# Designing a two-helix face against NusG

The target is the bacterial transcription antitermination protein NusG, and the binder is an 84-residue minibinder.

Target sequence: MEKSWYVVHTYSGYENKVKTNLEKRVETMGMTDKIFRILVPMEEETEVKNGQKKTAMKKVFPGYVLAEMVMTDDSWYVVRNTPGVTGFVGSTAPIKTDSAAS

Starting binder sequence: QSFIEEVEEDLEELIEEVEENPEENGEEIFPAFMIIYIMIQEKYREEAKELDEEEKEELRREFRRAMRFLRRLFRRFRRRRRRR

Backbone model:
């Protein structure tokens, strides 16, 4: 199977904890050749509060984590059983990042 | 045509597909938003390699604007689905 991006739903507020725990489980369960990157999408937002400029990082997709992985029964199981994960969005359908036409 | 304009066109096409078949494509729109997020980040990294610091800051501003657009659109669609 080819490497693709997948959407992982988590409990709200658990995104960073899921990322950390999943990264550890990838190592301990020998999934480094199947699960490659785990992202919590963030954007920098500038706020003006009491006349002062503040910079904060906001989650772009609260309750979601992105995983770059090869989908197999084993890799699916590792992700699905990470505490705080509720499941994959769109079943196990990969996010298409195909740019073969480029 | 700029990368941001391509992103906006892809989003509009995706929105149209969901509105045509909301029952089939309703859950599929959230993964599509996230793939576009990844494309924006990857494109930013590639374009920034050849730029000086002033050009990087201009590019960063453009991509930040695109990210705000994406985030606002995502929140709007999340609310629309709840109303159904």
């Amino acid at each position: 199977m080819e490497k693709s991006w997948y959407v992982v739903h988590t409990y709200s507020g658990y995104e960073n904890k899921v990322k950390t725990n999943l990264e550890k489980r990838v190592e301990t369960m020998g999934m480094t050749d199947k699960i490659f990157r785990i992202l919590v999408p963030m954007e920098e937002e500038t706020e003006v509060k009491n006349g002062q400029k503040k910079t904060a990082m906001k989650k772009v997709f609260p309750g979601y984590v992105l995983a770059e992985m090869v989908m197999t029964d084993d890799s699916w199981y590792v992700v699905r059983n990470t505490p705080g994960v509720t499941g994959f969005v769109g079943s196990t359908a990969p996010i298409k990042t195909d740019s073969a036409a480029s | 045509q700029s990368f941001i304009e391509e992103v906006e066109e892809d989003l509009e096409e995706l929105i149209e597909e969901v509105e045509e078949n909301p029952e089939e494509n309703g859950e599929e729109i959230f993964p599509a938003f996230m793939i576009i997020y990844i494309m924006i980040q990857e494109k930013y990294r590639e374009e920034a390699k050849e730029l000086d610091e002033e050009e990087k800051e201009e590019l960063r501003r453009e991509f930040r604007r695109a990210m705000r657009f994406l985030r606002r659109l995502f929140r709007r669609f999340r609310r629309r689905r709840r109303r159904r």

Every structure, contact and binding effect described here is computed, not measured, so even the plausible ones remain predictions.

## Helix 2 across W5 and L66

Trial 1 makes four edits to the starting design, the first template: P31→N + I38→L on helix 2, and R64→A + R81→L on helix 3. Together they are expected to help greatly, and the design becomes the new template. The start has no settled binding pose, so there are no reliable earlier contacts to compare. In the new model, the binder's L38 lies against the target's W5, L66 and T97. A64 only grazes E43 and E44, while N31 and L81 have no lasting contact with the target. An oily leucine probably suits the apolar surface of W5 and L66, but the four edits arrive together and none can claim the gain alone.

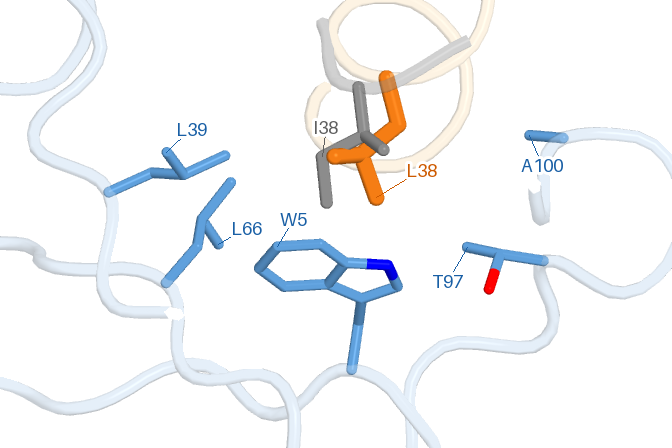
Close-up of I38→L, with the old side chain in gray, the new one in orange and the target's W5, L39, L66, T97 and A100 in blue. Dashes in these pictures mark polar contacts in a single prediction; the discussion ignores those that don't recur across predictions.

## Helix 3 along V60 to Y64

Trial 2 makes one edit on helix 3, F74→M. It is expected to hurt badly, and the template stays. In the template, the binder's F74 rests on the target's F61, P62 and Y64, a cluster of two aromatic rings and a proline. With methionine there, the model no longer settles on a binding pose. A likely reason is that methionine, though oily, lacks the flat aromatic ring that suits such neighbors.

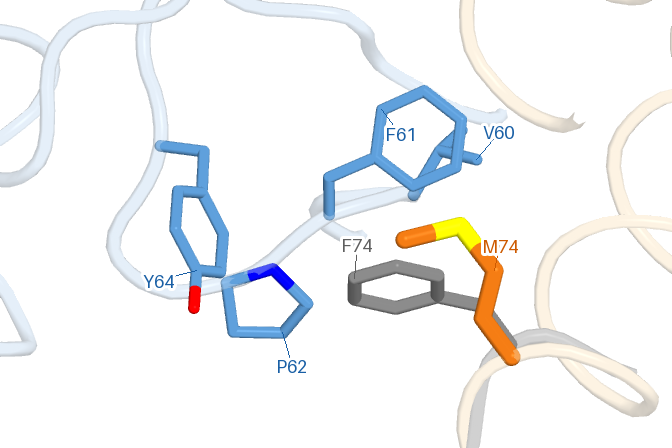
Close-up of F74→M, laid onto the earlier design's pose, near the target's V60, F61, P62 and Y64.

Trial 3 shortens an acidic side chain on helix 3 with E57→D. This edit is expected to help, so D57 is carried forward. Neither the old glutamate nor the new aspartate keeps a lasting contact with the target, and the negative charge is unchanged. The visible differences lie elsewhere: the binder's R71 gains a salt bridge with the target's E43 and loses a side-chain hydrogen bond to the backbone of K59. The new charge pairing may contribute, but nothing at position 57 itself explains the improvement.

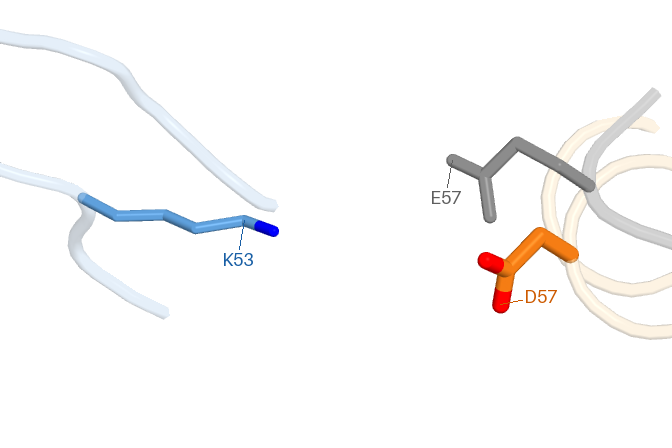
Close-up of E57→D, with the target's K53 drawn nearby.

Trial 4 swaps one oily side chain for another of the same size, L70→I, on helix 3. The result is expected to hurt severely, and the edit is dropped. The binder's L70 touches the target's V60 only lightly, yet the isoleucine version has no settled pose. So small a contact doesn't account for so large a loss. The change of shape may matter within the binder itself, but the contacts can't show that.

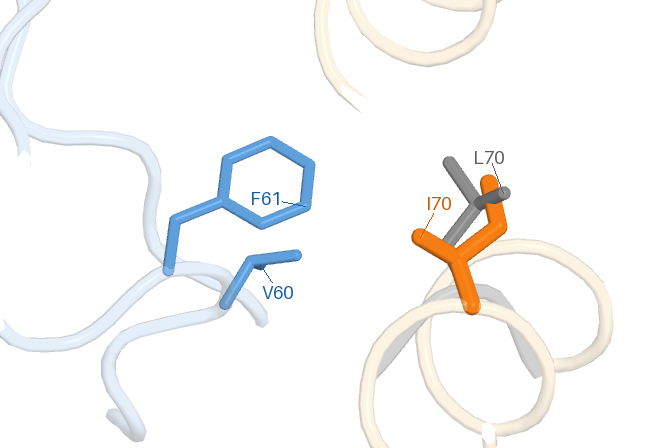
Close-up of L70→I beside the target's V60 and F61.

## Both helices around Y64, V89 and E43

Trial 5 pairs F30→I on helix 2 with M67→I on helix 3. The pair is expected to help, and both edits join the template. F30 spreads over the target's V7, Y64 and V89, whereas I30 keeps only Y64. I67 holds the same neighbors as M67 did, E43 and V60. Around them, the binder's E27 now reaches V89, N31 meets I95 and M34 adds Y64, while Y37 lets go of L66. One reading is that the smaller side chain at position 30 gives its neighbors room to settle, though the two edits can't be separated.

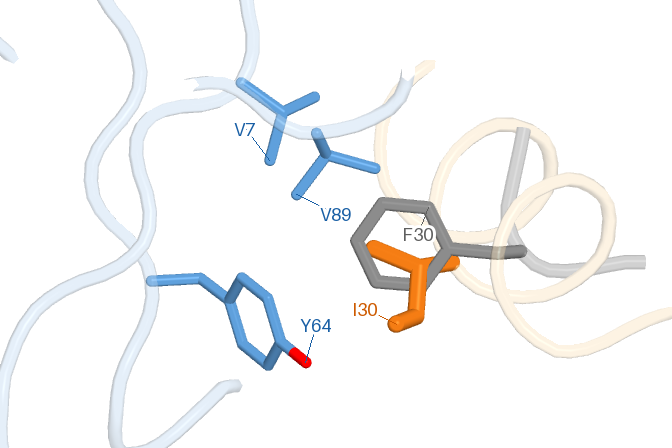
Close-up of F30→I next to the target's V7, Y64 and V89.

Trial 6 combines Q41→I on helix 2 with F77→Y on helix 3. Together they are expected to hurt, so neither is kept. None of the four side chains, old or new, has a lasting contact with the target. The binder's E27 does gain a side-chain hydrogen bond to the backbone of the target's G90, but this doesn't offset the decline. The contacts leave the result unexplained.

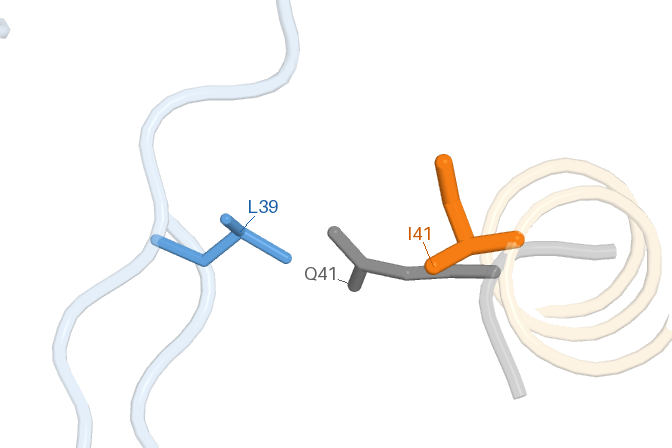
Close-up of Q41→I, with the target's L39 drawn.

Trial 7 tests Y37→L on helix 2 and R71→W on helix 3. The combination is expected to be strongly harmful, and the template is unchanged. Before the edits, Y37 packs against the target's P41 and F61. R71 forms salt bridges with E43 and E45 and lies along K58 and V60, despite the like charge of K58. Afterwards, no settled pose remains. Tryptophan has no positive charge with which to replace those salt bridges, a plausible part of the loss, but the share due to Y37→L is unknown.

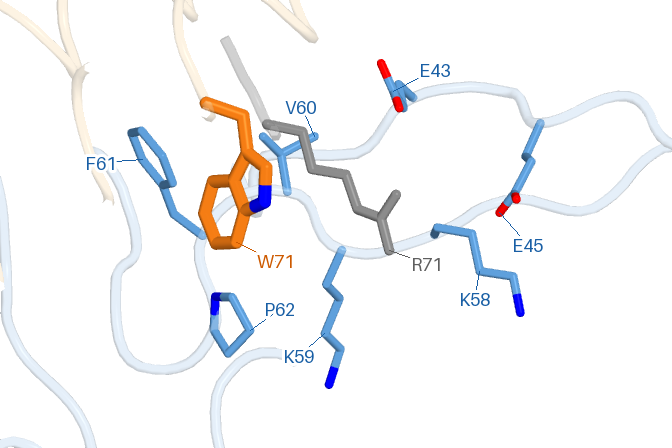
Close-up of R71→W among the target's E43, E45, K58, K59, V60, F61 and P62.

## Helix 2 away from and against the target

Trial 8 puts a long, positively charged side chain on helix 2 with A32→K. It is expected to make no real difference, and the template keeps A32. Neither alanine nor lysine has a lasting contact with the target. This fits a position that faces away from the interface, where a change of size and charge has little to disturb.

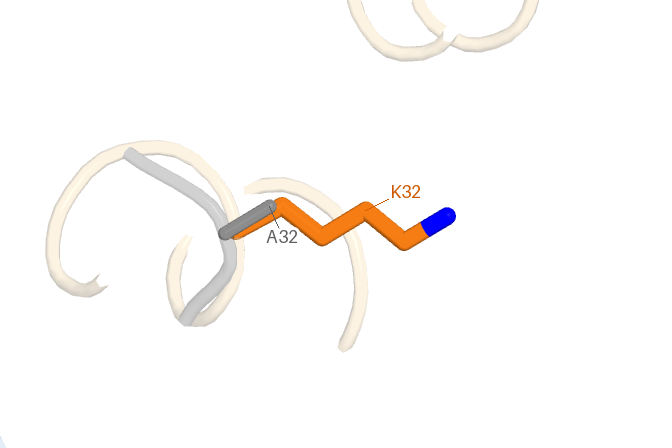
Close-up of A32→K, with no target residue close enough to be drawn.

Trial 9 makes four edits: E27→A + M34→N + R45→F on helix 2, and R60→S on helix 3. As a set they are expected to hurt, and all four are left behind. The binder's E27 packs on the target's V89, but A27 only skims V89 and G90. M34 covers V7, F61, Y64 and L66, and N34 loses Y64 from that group. R45 sits near the like-charged R37, and F45 removes that clash without finding a lasting contact; position 60 has none before or after. Replacing oily methionine with polar asparagine on an apolar surface is one likely cost, though the set doesn't isolate it.

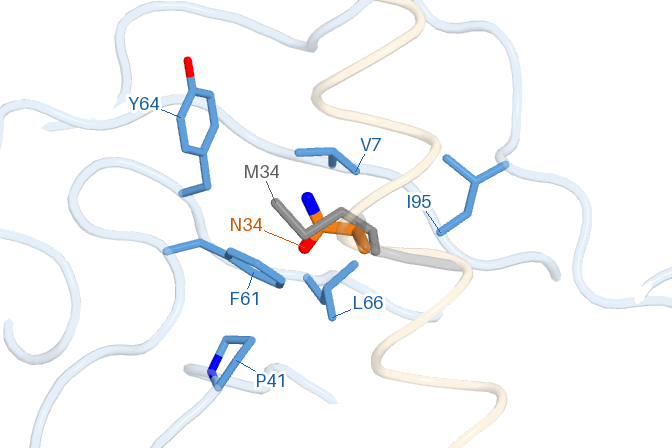
Close-up of M34→N near the target's V7, P41, F61, Y64, L66 and I95.

Trial 10 edits both helices at once: Y37→F + L38→R on helix 2, and L70→Y + F74→V on helix 3. The outcome is expected to be far worse, and the template holds. It starts with Y37 on the target's P41 and F61, L38 on W5 and L66, L70 lightly on V60, and F74 on F61, P62 and Y64. The edited binder has no settled pose. Placing a charged arginine against W5 and L66 is a probable problem, but any of the four edits could share the blame.

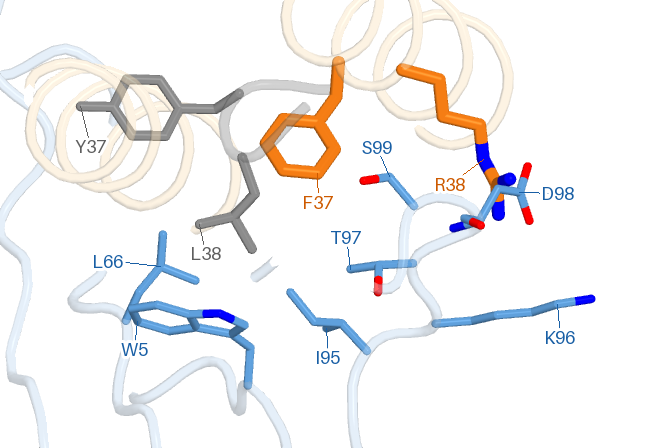
Close-up of L38→R and Y37→F, laid onto the earlier design's pose, with the target's W5, L66, I95, K96, T97, D98 and S99.

## The F61, P62 and Y64 patch

Trial 11 returns to F74→M, now in a template that also carries I30, D57 and I67. Once more the edit is expected to hurt badly, and F74 stays. This time the model does settle on a pose, which shows what changes: F74 touches the target's F61, P62 and Y64, while M74 keeps only F61. The binder's Y37 gains a side-chain hydrogen bond to the backbone of M42, without making up for the loss. The missing aromatic ring is again the simplest explanation.

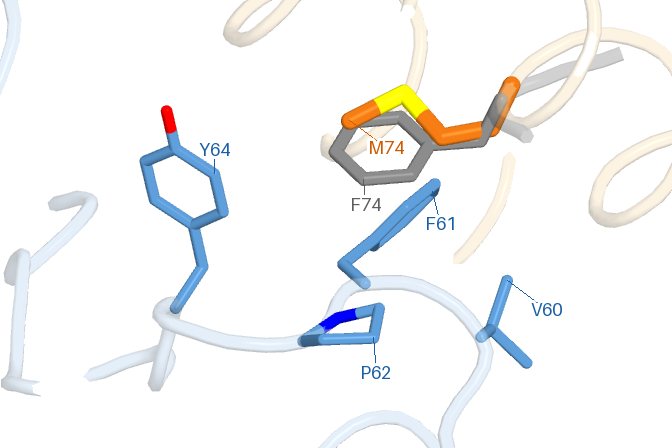
Close-up of F74→M in the later template, with the target's V60, F61, P62 and Y64.

Trial 12 brings together M34→R + L38→W on helix 2 and A64→Q + I67→L on helix 3. The group is expected to hurt severely, so none of it is adopted. In the template, M34 lies on the target's V7, F61, Y64 and L66, L38 on W5 and L66, and I67 on E43 and V60, while A64 brushes E43. No settled pose survives the edits. A charged arginine in the apolar surroundings of M34 is a reasonable suspect, but the group doesn't single it out.

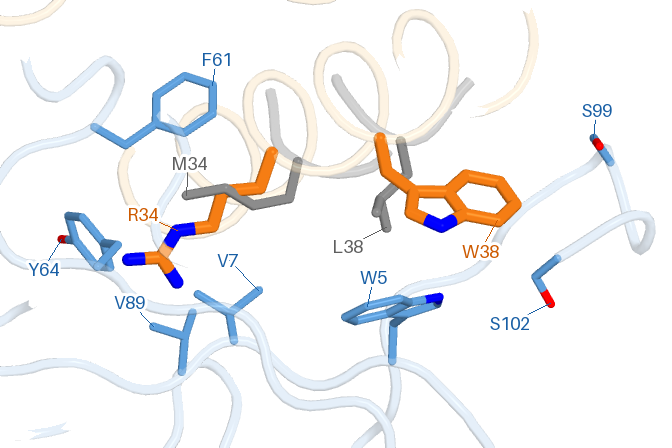
Close-up of L38→W and M34→R, laid onto the earlier design's pose, near the target's W5, V7, F61, Y64, V89, S99 and S102.

Trial 13 joins A32→K to F74→M. The pair is expected to hurt, though less than F74→M alone, and the template stays put. K32 has no lasting contact with the target, just like A32. M74 again keeps F61 and gives up P62 and Y64. Since A32→K alone changes little, the loss most likely comes from position 74. Why it is milder here isn't clear from the contacts.

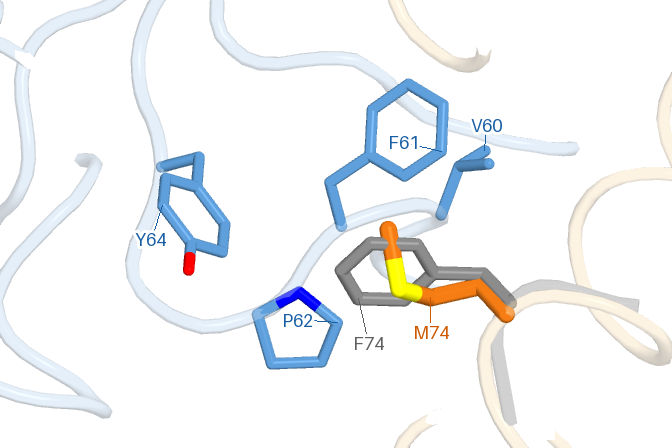
Close-up of F74→M, made alongside A32→K, with the target's V60, F61, P62 and Y64.

## Helix 2 from V89 to S99

Trial 14 places four edits on helix 2: E27→D + Y37→K + L38→Y + E42→R. They are expected to do great harm together, and the template is kept. Its E27 packs on the target's V89, Y37 on P41 and F61, and L38 on W5 and L66, while E42 barely reaches S99. After the edits, the pose is no longer settled. Swapping the aromatic Y37 for a charged lysine beside P41 and F61 may well be costly, but its effect can't be separated from the others.

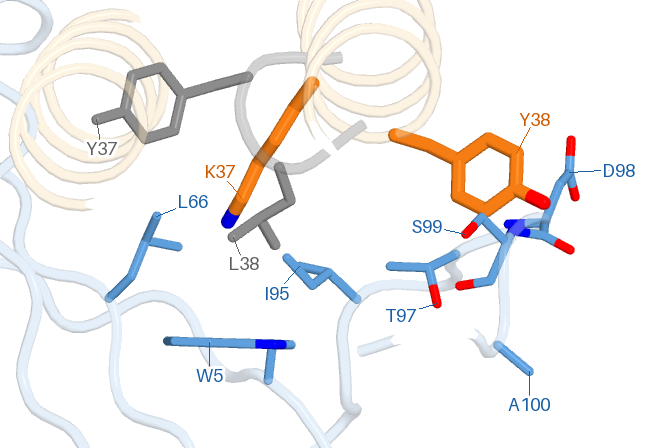
Close-up of L38→Y and Y37→K, laid onto the earlier design's pose, with the target's W5, L66, I95, T97, D98, S99 and A100.

Trial 15 enlarges a helix 2 side chain with I30→W. This single edit is expected to hurt badly, and I30 remains. The binder's I30 packs on the target's Y64; W30 leaves it and packs on V89 instead. E27 in turn loses its packing on V89 and makes a side-chain hydrogen bond to the backbone of G90. The bulky tryptophan probably takes up space that E27 used.

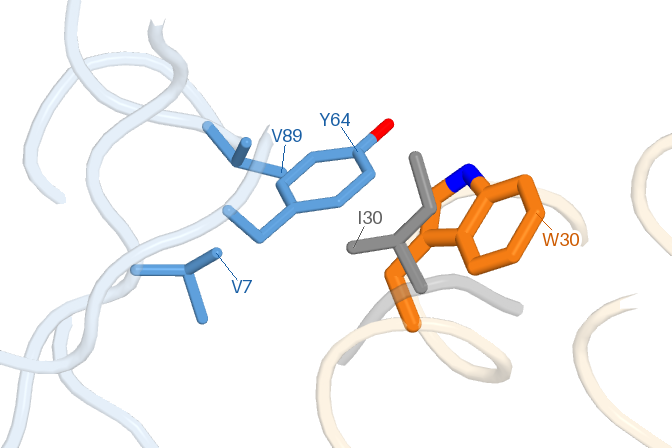
Close-up of I30→W beside the target's V7, Y64 and V89.

Trial 16 replaces a charged side chain on helix 2 with an oily one, E42→I. It is expected to leave binding about the same, and the template keeps E42. Both side chains make only slight contact with the target's S99, so there is probably little here for either charge or oiliness to act on.

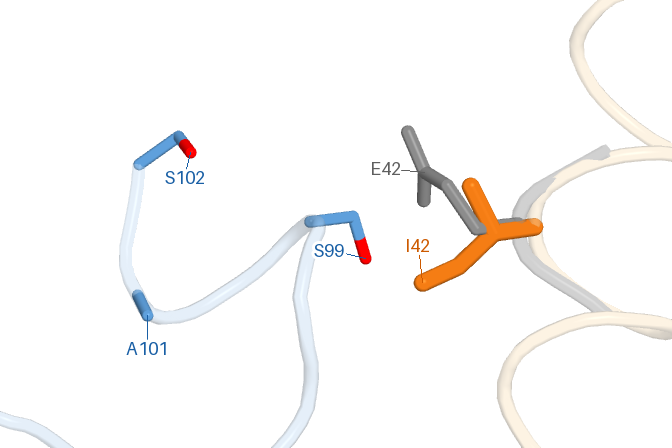
Close-up of E42→I near the target's S99, A101 and S102.

Trial 17 tries a larger, aromatic side chain at the same position, E42→Y. Again, little change is expected, and the edit isn't carried forward. Y42 packs more fully on the target's S99 than E42 does, but the extra contact brings no clear predicted gain. A small polar serine may simply offer little for an aromatic ring to hold.

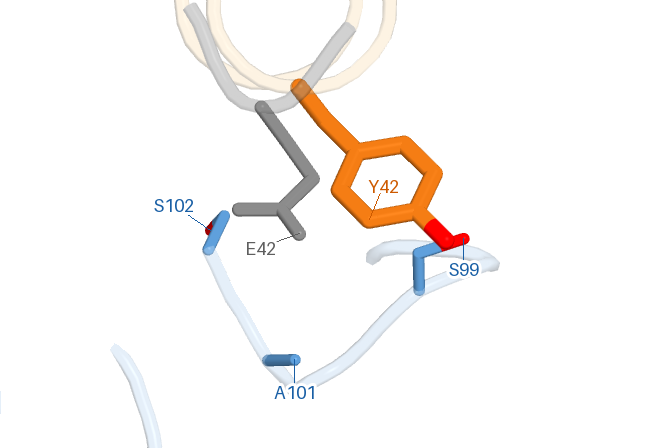
Close-up of E42→Y near the target's S99, A101 and S102.

The overall best is the design from trial 5, which carries N31, L38, A64, L81, D57, I30 and I67. It is expected to bind far better than the start.

Final binder sequence: QSFIEEVEEDLEELIEEVEENPEENGEEIINAFMIIYLMIQEKYREEAKELDEEEKDELRREFARAIRFLRRLFRRFRRRLRRR

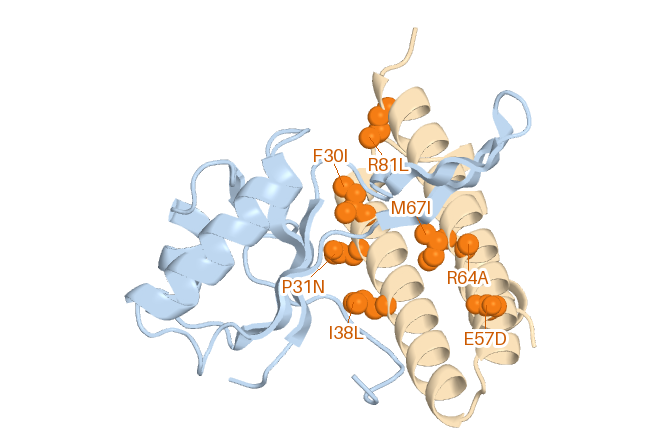
The whole final complex, with the target in pale blue, the binder in pale orange and the side chains that differ from the start as orange spheres.

## What this target wants from a binder

The predictions favor an oily, partly aromatic face across two helices, with positive charge at one edge. F74 is the clearest case: it covers the target's F61, P62 and Y64, and methionine is expected to cost binding each time it appears there. An aromatic side chain looks best at this position.

On helix 2, M34 and L38 offer oily side chains to V7, F61, Y64, L66 and W5, while Y37 covers P41 and F61. Polar, charged or reshaped replacements at these positions appear only in groups that are expected to do worse, so keeping the originals is sensible but not proven residue by residue. Position 30 favors a modest oily side chain: tryptophan alone is expected to hurt badly, and the change from phenylalanine to isoleucine came with a gain shared with M67→I.

On helix 3, L70 should stay leucine, even though its contacts don't say why. R68 and R71 pair their positive charges with the target's acidic E43, and R71 also pairs with E45. Giving up R71's charge looks risky, though it was tested only alongside Y37→L.

Positions 32 and 42 tolerate change, but the edits tried there bring no clear predicted benefit. The main things to avoid are losing the aromatic ring at 74, crowding position 30, and placing charge against the oily patch.